Side-chain replacements in an antibody Fv against a DUF4224 domain protein

The target is a DUF4224 domain-containing protein from Betaproteobacteria.

Target sequence: MSSIRINKEELIELTGKQQTSAQVKWFKQHLNINIACDAKGPILNHAIYSELLKKQYGLIPEAPNAVKRPQVILRN

Starting Fv, with each chain numbered sequentially: VH: EVQLVESGGGLVQPGGSLRLSCAASGFTFSLDTMHWVRQAPGKGLEWVAGIILIDDSSYYADSVKGRFTISADTSKNTAYLQMNSLRAEDTAVYYCARLLLSEPGPFAYWGQGTLVTVSS VL: DIQMTQSPSSLSASVGDRVTITCRASQDVGFKLAWYQQKPGKAPKLLISWDNHLQSGVPSRFSGSGSGTDFTLTISSLQPEDFATYYCQQGRRFPFTFGQGTKVEIK

A model of the two together, with the target as the first chain:
């Protein structure tokens, strides 16, 4: 149950974004999640991060009744 | 600058053991996944093993399951591949490669490779 | 396991030619198909990432297309430095699997 929070420096490295609003947008665009925030920014812990990696690369099955659609990647 | 450097390859007899190392720098190692991909001489690429560093979950190709163990030491920014019960068909150049959630593609970063030869 | 089959296994072409290489997956991989270039004695180099995304620093003559099970790598005007073996790779489902490779030789 307990899991260490991904800190500010780690979030910057993960997303390539300095500001919280940009990080939230990154999570929505790239991972299709609406990440919750507090005063320190996006709330992401080791357990959730590990689950995202495993799902992204097909290392665990998706939950029953969950349907994932390919994301539309916007070109700049 | 991201760098991956493999070491530990060499000549070993069938049934023998060898441990490969992949020293990593230029990124936050604990947030990453590290993988080994091998290539037999004149042949294609085969994914061998991977580790999720944040929780030490490990995964293996069926061809090596039970014989190879992937691990990491985050204090040294190094991943390892312990290879036991080696067979002639394990002869290959072994690459370590990086895959992380933030990248829009799979293996963007590779080491130079280390040759493992399993021969009598 | 998802099997990846490339066509052709090898080809010879002249500088300036348009080259196409196809990759077929045994199951739907969505957009999670990548292309690599490998020259003798070197590690593979990622050319095209998932969703046919061209990697930074890769010449624009390289492009990828397709989704699902059928994918194509195109080199619009072959250059002498494009002599290499090309691999596709699916990242949709464990274990990650590669095509057998396509060797491109310059005439």
């Amino acid at each position: 149950m307990s899991s260490i929070r991904i800190n500010k420096e780690e979030l910057i490295e993960l997303t390539g974004k300095q500001q919280t609003s940009a990080q939230v947008k990154w999570f929505k665009q790239h991972l299709n999640i609406n990440i919750a925030c507090d005063a320190k920014g996006p709330i992401l812990n080791h357990a959730i991060y590990s689950e995202l990696l495993k799902k992204q690369y097909g290392l665990i099955p998706e939950a029953p009744n969950a349907v994932k659609r390919p994301q539309v990647i916007l070109r700049n | 600058e991201v760098q991956l450097v493999e070491s530990g390859g060499g000549l070993v007899q069938p049934g023998g053991s060898l441990r490969l190392s992949c020293a990593a720098s230029g990124f936050t190692f604990s947030l990453d996944t590290m993988h080994w991909v091998r290539q037999a001489p004149g042949k294609g690429l085969e994914w061998v093993a991977g580790i999720i560093l944040i929780d030490d979950s490990s995964y293996y190709a069926d061809s090596v399951k039970g014989r190879f163990t992937i691990s990491a030491d985050t204090s040294k920014n190094t991943a390892y591949l312990q290879m036991n019960s080696l067979r002639a068909e394990d002869t290959a150049v072994y690459y370590c490669a990086r895959l992380l959630l933030s990248e829009p593609g799979p293996f963007a970063y590779w080491g130079q490779g280390t040759l493992v030869t399993v021969s009598s | 396991d998802i099997q990846m089959t490339q066509s052709p296994s090898s080809l010879s072409a002249s500088v300036g030619d348009r080259v196409t290489i196809t990759c077929r997956a045994s199951q739907d991989v969505g957009f999670k198909l990548a292309w690599y270039q490998q020259k003798p004695g070197k590690a593979p180099k990622l050319l095209i990432s998932w969703d046919n995304h061209l990697q930074s620093g890769v010449p624009s003559r390289f492009s990828g297309s397709g989704s699902g099970t059928d994918f194509t790598l195109t080199i619009s005007s072959l250059q002498p430095e494009d002599f290499a073996t090309y691999y596709c790779q699916q990242g949709r489902r464990f274990p990650f699997t590669f095509g057998q490779g396509t060797k491109v030789e310059i005439k």

The structures and effects described here come from computer prediction, and none has been measured in a binding experiment.

The first variant, heavy I54V + light F31Y, is predicted to be tolerated, with no real gain or loss. In CDR-H2, the shorter heavy Val54 rests against target His46, Tyr49 and Ser50, as isoleucine does. In CDR-L1, light Tyr31 keeps the aromatic contact with target Pro70. The pose moves, but both side chains retain their partners, and the starting design remains the current lead.

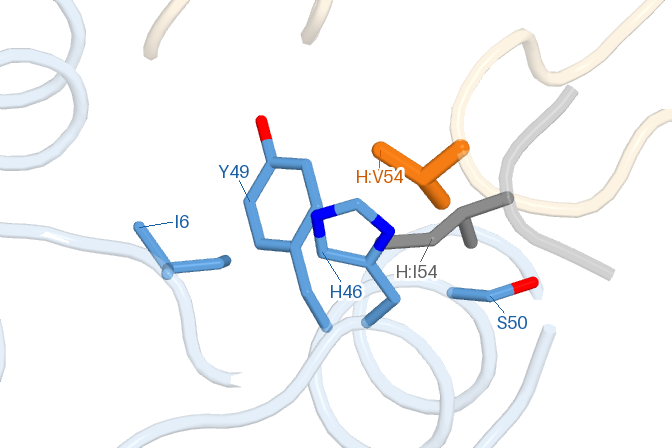
Heavy I54V beside target Ile6, His46, Tyr49 and Ser50, with the old side chain in gray, the new one in orange and target residues in blue. Each close-up shows one of several predicted models, with close polar atoms joined by dashes; only those that persist from model to model count as bonds in the text.

Heavy S30K + heavy L99E + light H53K is much more likely to bind, by the model. Serine at heavy 30 in CDR-H1 has no stable partner, whereas lysine reaches far enough to form a salt bridge with target Glu10 and a hydrogen bond with His46. In CDR-H3, heavy Glu99 keeps the leucine's packing against target Tyr57 and adds a hydrogen bond to it. Light 53 makes no lasting contact before or after. The new polar pairings plausibly explain the gain, though their shares cannot be separated. All three replacements pass into the current lead.

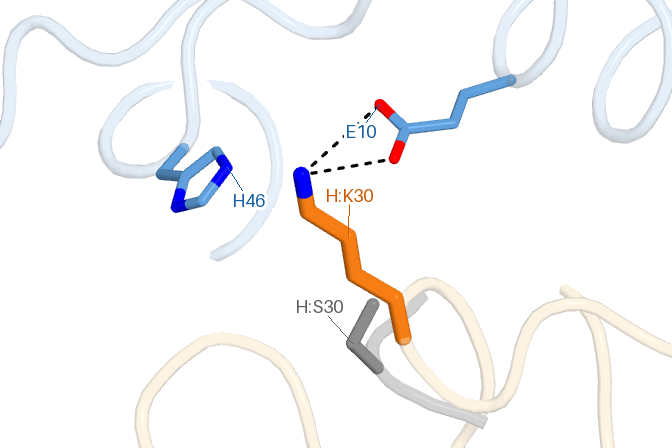
Heavy S30K with target Glu10 and His46.

Heavy H35V + light D51Y is predicted to be severely damaging. Heavy 35 has no steady contact with the target in either form, and light 51 goes from grazing target Ile73 and Leu74 to having no partner. The pose shifts, and heavy Thr28 and Lys30 lose hydrogen bonds to target Glu13 and His46. Direct contacts at the replaced positions do not explain the loss, which may arise from altered support of the loops.

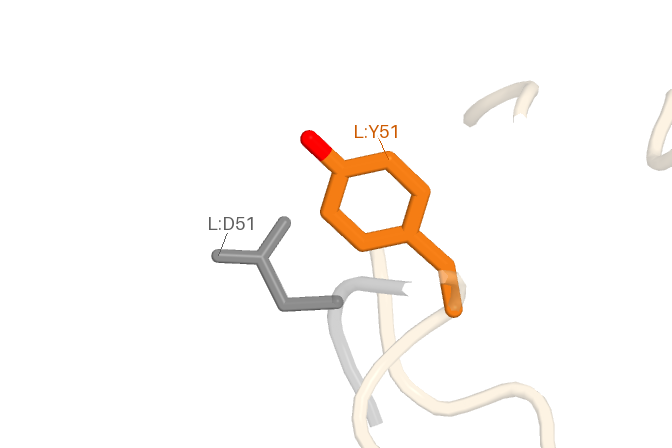
Light D51Y, with the old binder laid onto the new pose and no target residue near enough to draw.

The model finds heavy T28Y + heavy I54V less likely to bind than the current lead. Heavy Thr28 in CDR-H1 hydrogen-bonds to target Glu13 through both backbone and side chain. The bulkier tyrosine only packs there and bonds to target Glu10 instead, while heavy Lys30 loses its salt bridge to that residue. Heavy Val54 again keeps its neighbours, so suspicion falls on the tyrosine, which seems to compete with the lysine.

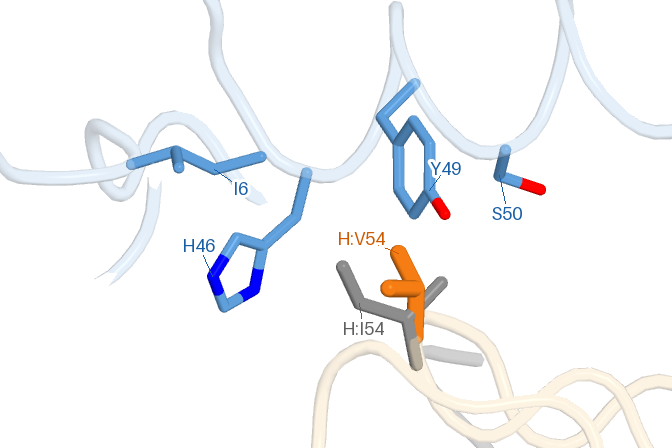
Heavy I54V with target Ile6, His46, Tyr49 and Ser50.

For light K32D + light D51Q + light R93M, the prediction is heavy damage. Light Lys32 in CDR-L1 donates hydrogen bonds to the backbone and side chain of target Gln56. Aspartate, shorter and unable to donate to a carbonyl, loses them. Light Gln51 finds no partner, and light Met93 gains packing on target Tyr57. The pose also moves, making the missing lysine a likely but unproven cause.

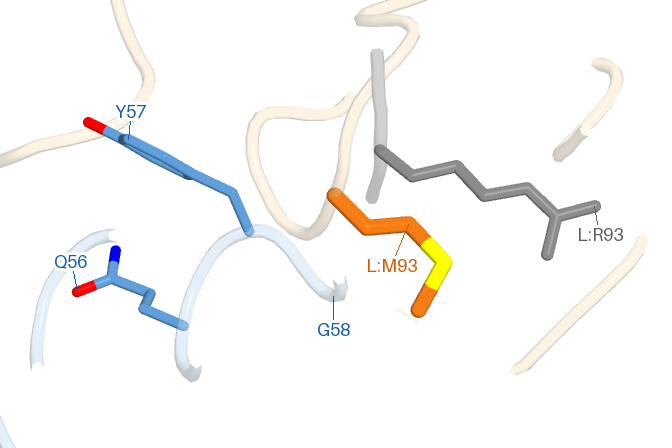
Light R93M near target Gln56, Tyr57 and Gly58.

Heavy Y59W + heavy S102N + light R93L is far less likely to bind, by the model. Heavy Trp59 keeps the tyrosine's contact with target Leu59, and light Leu93 settles against target Tyr57. In CDR-H3, heavy Ser102 bonds to the backbone of target Leu14 and packs against Leu14 and Trp26, but asparagine moves to the Glu13 backbone, Thr15 and Gly16. In the shifted pose, heavy Thr33 lets go of target Tyr57. The larger amide may fit the serine's site poorly.

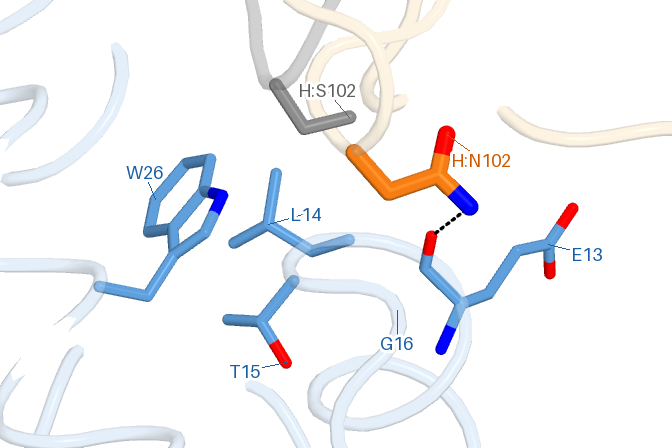
Heavy S102N with target Glu13, Leu14, Thr15, Gly16 and Trp26.

Heavy Y59R + light F94Y is also predicted to be strongly damaging. In the current lead, heavy Tyr59 in CDR-H2 and light Phe94 in CDR-L3 both lie against target Leu59. Arginine makes no steady contact, while light Tyr94 keeps its packing on target Tyr57 but loses Leu59 and the backbone hydrogen bond to Tyr57. Both replacements add polarity around an oily side chain, which probably suits it badly.

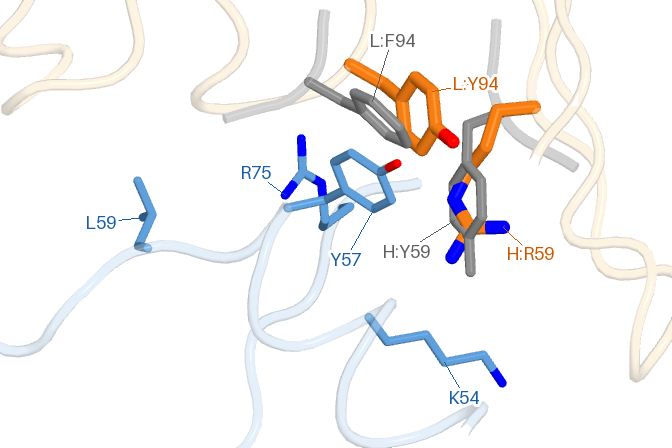
Light F94Y and heavy Y59R with target Lys54, Tyr57, Leu59 and Arg75.

With light D51E + light R92F + light F94K, the modelled likelihood of binding falls sharply. Light 51 and 92 only skim the target before and after. Light Lys94 preserves the backbone bond to target Tyr57 and the contact with Leu59, but no longer packs on Tyr57. The pose shifts, and CDR-H1 loses bonds to target His46 and Tyr49. A flexible, charged chain is probably a poor substitute for the phenyl ring.

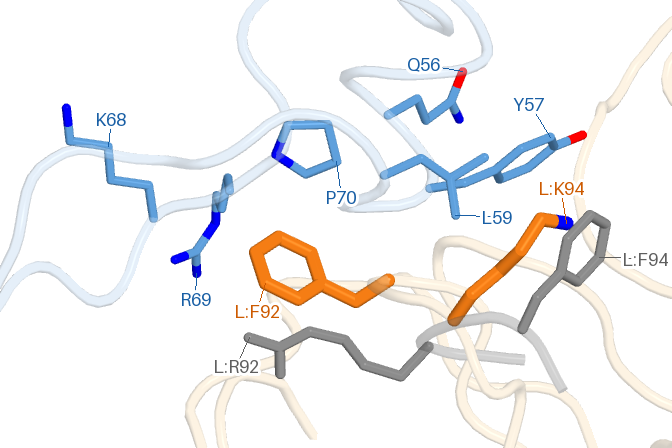
Light F94K and light R92F with target Gln56, Tyr57, Leu59, Lys68, Arg69 and Pro70.

Heavy L101R + light R93S is predicted to be advantageous. Heavy Leu101 in CDR-H3 packs against target Leu31, Leu53 and Gln56. Arginine turns to a different patch, forming a salt bridge with target Glu13 and lying along Leu14. As the pose adjusts, heavy Pro104 takes over the contacts with target Leu31 and Leu53, and heavy Ser102 makes a backbone bond to target His30, though heavy Lys30 leaves His46. Light 93 stays marginal. The loop seems to gain a charge pair while keeping the hydrophobic patch covered, and this variant becomes the current lead.

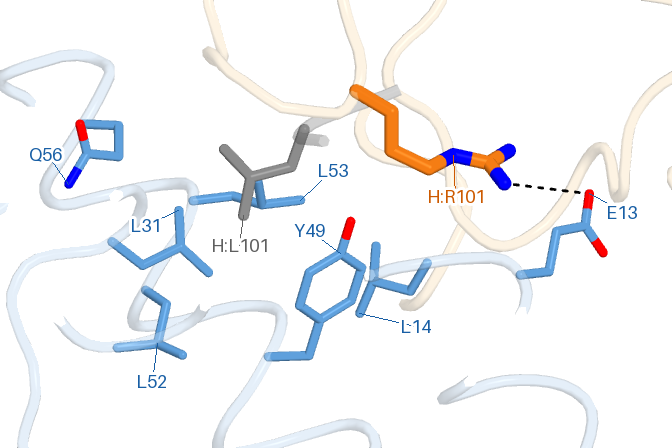
Heavy L101R with target Glu13, Leu14, Leu31, Tyr49, Leu52, Leu53 and Gln56.

Heavy L31M + light R92M is less likely to bind, by the model. In CDR-H1, methionine keeps the leucine's packing on target Glu10 and backbone bond to Tyr49, and extends its packing to Ile6, Leu14 and Tyr49. Light Met92 gains contact with target Val67. Elsewhere, heavy Thr28 loses a hydrogen bond to target Glu13 and heavy Pro104 leaves Tyr57. Broader packing at the replaced positions evidently does not ensure a better design.

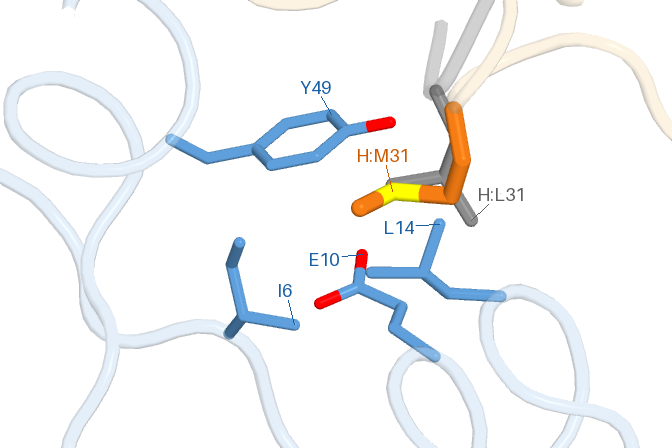
Heavy L31M with target Ile6, Glu10, Leu14 and Tyr49.

The model predicts heavy R101Y + heavy S102G to be damaging. Heavy Tyr101 packs on target Glu13 and Leu14 and bonds to the Glu13 backbone, but a neutral ring cannot replace the arginine's salt bridge. Heavy Gly102 gives up the backbone bond to target His30 and scarcely meets the surface. Either the lost charge or a more flexible loop could be responsible.

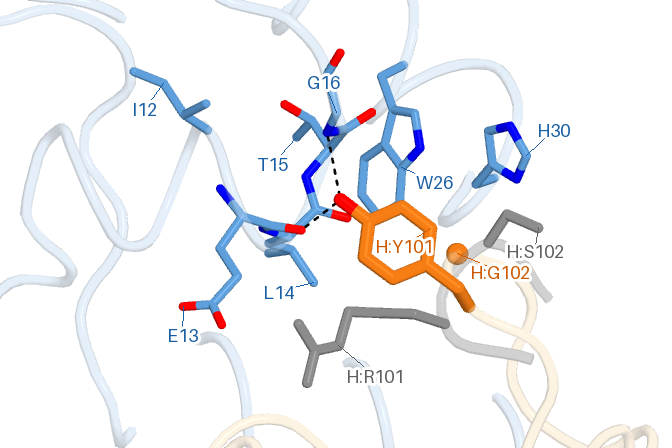
Heavy R101Y and heavy S102G with target Ile12, Glu13, Leu14, Thr15, Gly16, Trp26 and His30.

Tried on the current lead, heavy I54V + light F31Y leaves the predicted likelihood of binding about the same. Valine keeps the packing on target His46, Tyr49 and Ser50 and adds a backbone bond to His46, while heavy Leu31 loses its backbone bond to Tyr49. Neither ring at light 31 makes steady contact in this pose. The pair is not carried forward on its own.

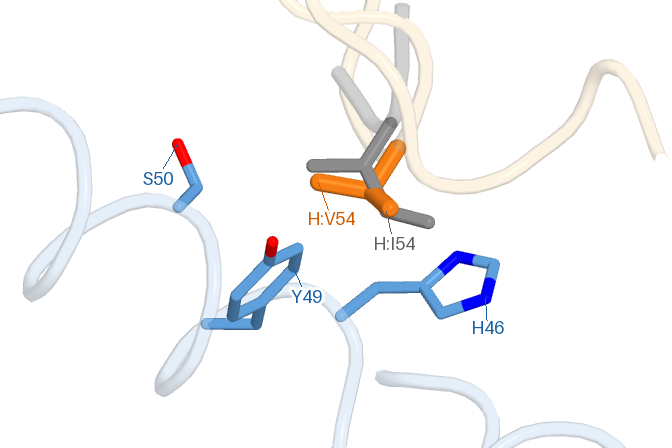
Heavy I54V against target His46, Tyr49 and Ser50.

Heavy I54V + heavy P106T + light F31Y is more likely to bind, by the model. Heavy Val54 behaves as before, but light Tyr31 now lies along target Val67, Lys68, Arg69 and Pro70. Heavy Lys30 regains its bond to target His46, and heavy Arg101 adds one to the Glu13 backbone. Since the other two replacements are neutral as a pair, P106T makes the difference in this setting. Neither proline nor threonine there has a steady target contact, so the effect is presumably indirect, perhaps a relaxation of CDR-H3. All three enter the current lead.

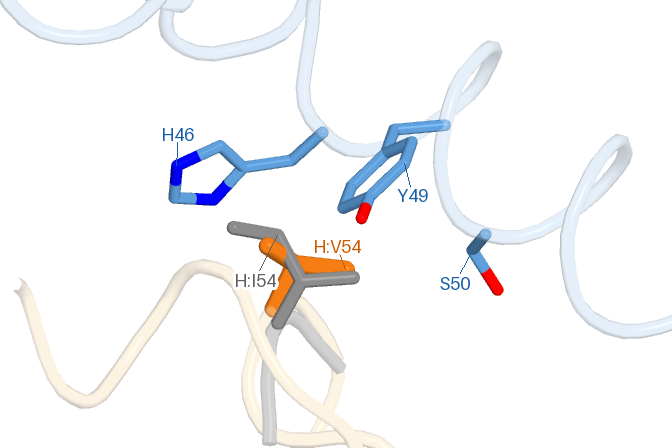
Heavy I54V and neighbouring target residues His46, Tyr49 and Ser50.

Heavy I52S + heavy V54S + light Y31N is predicted to be damaging. Heavy Ile52 in CDR-H2 covers target Leu53, Lys54 and Tyr57, whereas serine just brushes Leu53. Heavy Ser54 keeps the backbone bond to target His46 and adds a bond to Ser50, but gives up the valine's packing. Light Asn31 loses the stretch from target Val67 to Pro70. Small polar side chains apparently bury too little of these surfaces.

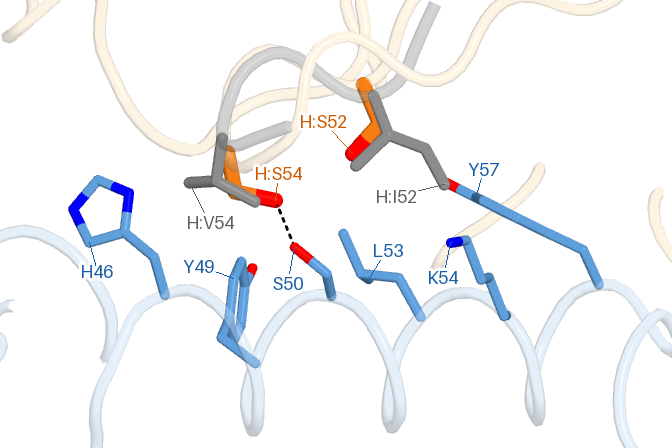
Heavy V54S and heavy I52S with target His46, Tyr49, Ser50, Leu53, Lys54 and Tyr57.

Heavy E99L + light Y31F + light F94Y is much less likely to bind, according to the model. Heavy Leu99 still packs on target Tyr57 but cannot hydrogen-bond to it, and light Tyr94 loses its packing on that same ring. Light Phe31 keeps all the tyrosine's partners. The loss therefore seems to centre on target Tyr57, in keeping with the earlier variants that introduce heavy Glu99 or light Tyr94.

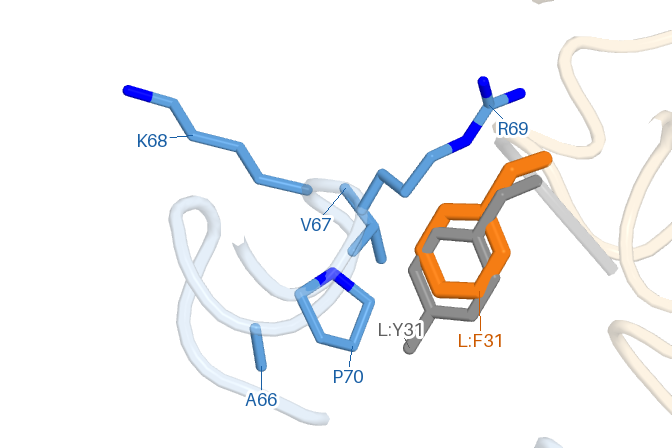
Light Y31F with target Ala66, Val67, Lys68, Arg69 and Pro70.

The prediction for heavy T28S + heavy R101G + light F94I is one of severe damage. Heavy Ser28 keeps only the backbone hydrogen bond to target Glu13. Heavy Gly101 loses the salt bridge and all other contact with target Glu13 and Leu14. Light Ile94 preserves the phenylalanine's contacts with target Tyr57 and Leu59, so the weakened hold on Glu13 is the more evident explanation.

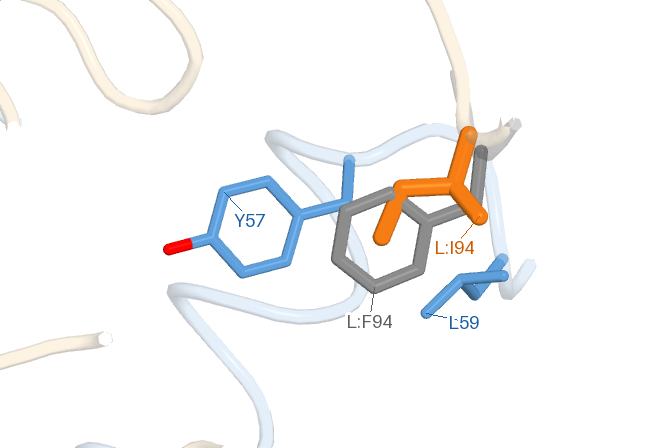
Light F94I with target Tyr57 and Leu59.

By the model, heavy K30S + heavy V54Y + heavy P104I is far less likely to bind. Returning heavy 30 to serine removes the links to target Glu10 and His46. The large heavy Tyr54 reaches target Ile6 and Leu53 but loses the backbone bond to His46, and it may crowd heavy Leu31, which parts from target Ile6 and loses its bond to Tyr49. Heavy Ile104 keeps the proline's contacts and adds target Tyr57. The extra packing does not appear to repay the lost polar bonds.

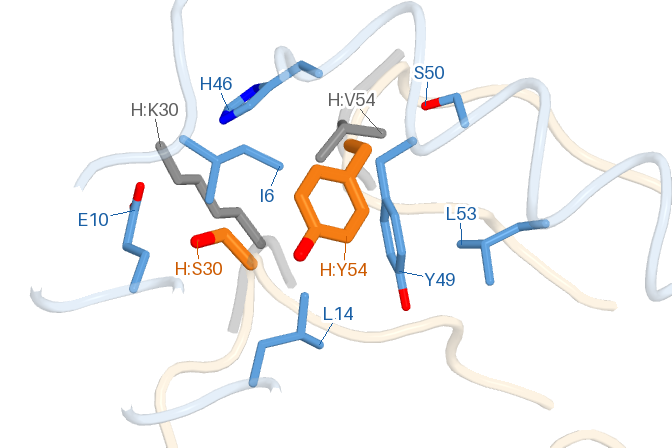
Heavy V54Y and heavy K30S with target Ile6, Glu10, Leu14, His46, Tyr49, Ser50 and Leu53.

Light R92Y + light S93M is predicted to be tolerated, without improving on the current lead. Light Tyr92 loses the arginine's backbone bond to target Gly58 and its packing on Val67, while light 93 only grazes target Tyr57 and Gly58 in either form. This edge of CDR-L3 seems permissive, which suggests that light R93M was not the main fault in its earlier combination.

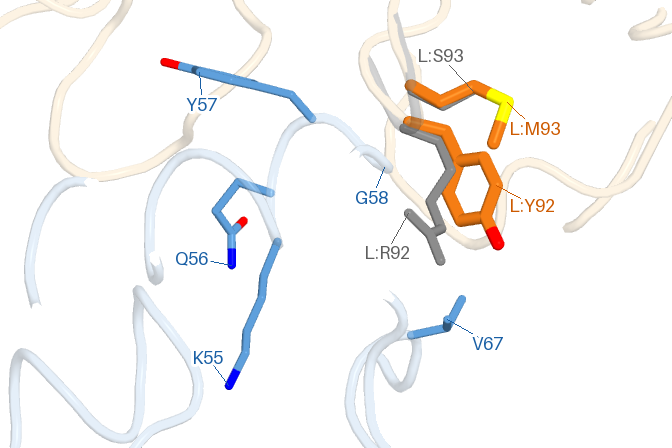
Light R92Y and light S93M with target Lys55, Gln56, Tyr57, Gly58 and Val67.

The best design overall carries heavy S30K + I54V + L99E + L101R + P106T and light F31Y + H53K + R93S. It is predicted to be much more likely to bind than the starting Fv, and its interface is modelled with confidence.

Final Fv: VH: EVQLVESGGGLVQPGGSLRLSCAASGFTFKLDTMHWVRQAPGKGLEWVAGIILVDDSSYYADSVKGRFTISADTSKNTAYLQMNSLRAEDTAVYYCARELRSEPGTFAYWGQGTLVTVSS VL: DIQMTQSPSSLSASVGDRVTITCRASQDVGYKLAWYQQKPGKAPKLLISWDNKLQSGVPSRFSGSGSGTDFTLTISSLQPEDFATYYCQQGRSFPFTFGQGTKVEIK

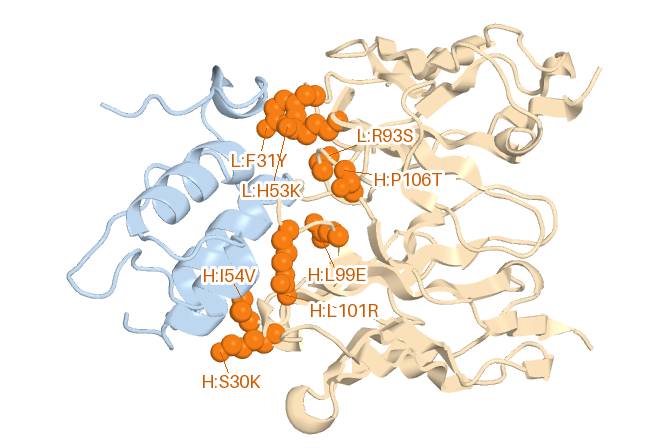
The whole final complex, with the target in pale blue, the binder in pale orange and side chains that differ from the start as orange spheres.

Against this target, the predictions favor long, positively charged side chains facing the acidic helix: lysine at heavy 30 for target Glu10 and arginine at heavy 101 for Glu13, with the compact heavy Thr28 also bonding to Glu13. Around target Tyr57 and Leu59, they favor a hydrogen-bonding glutamate at heavy 99 alongside hydrophobic packing from heavy Ile52 and Tyr59 and light Phe94 and Phe96. Valine or isoleucine suits heavy 54, an aromatic ring suits light 31, and light Lys32 supplies a donor for target Gln56. Away from the contact surface, threonine is preferred to proline at heavy 106 in the setting tried.

The predictions disfavor variants with bulk at heavy 28 or 54, small polar residues in place of the CDR-H2 packing, added polarity at heavy 59 or light 94, or loss of the positive charges at heavy 30, heavy 101 and light 32. Most of these preferences are inferred from replacements made together, so they are firmer for the combinations than for any single side chain.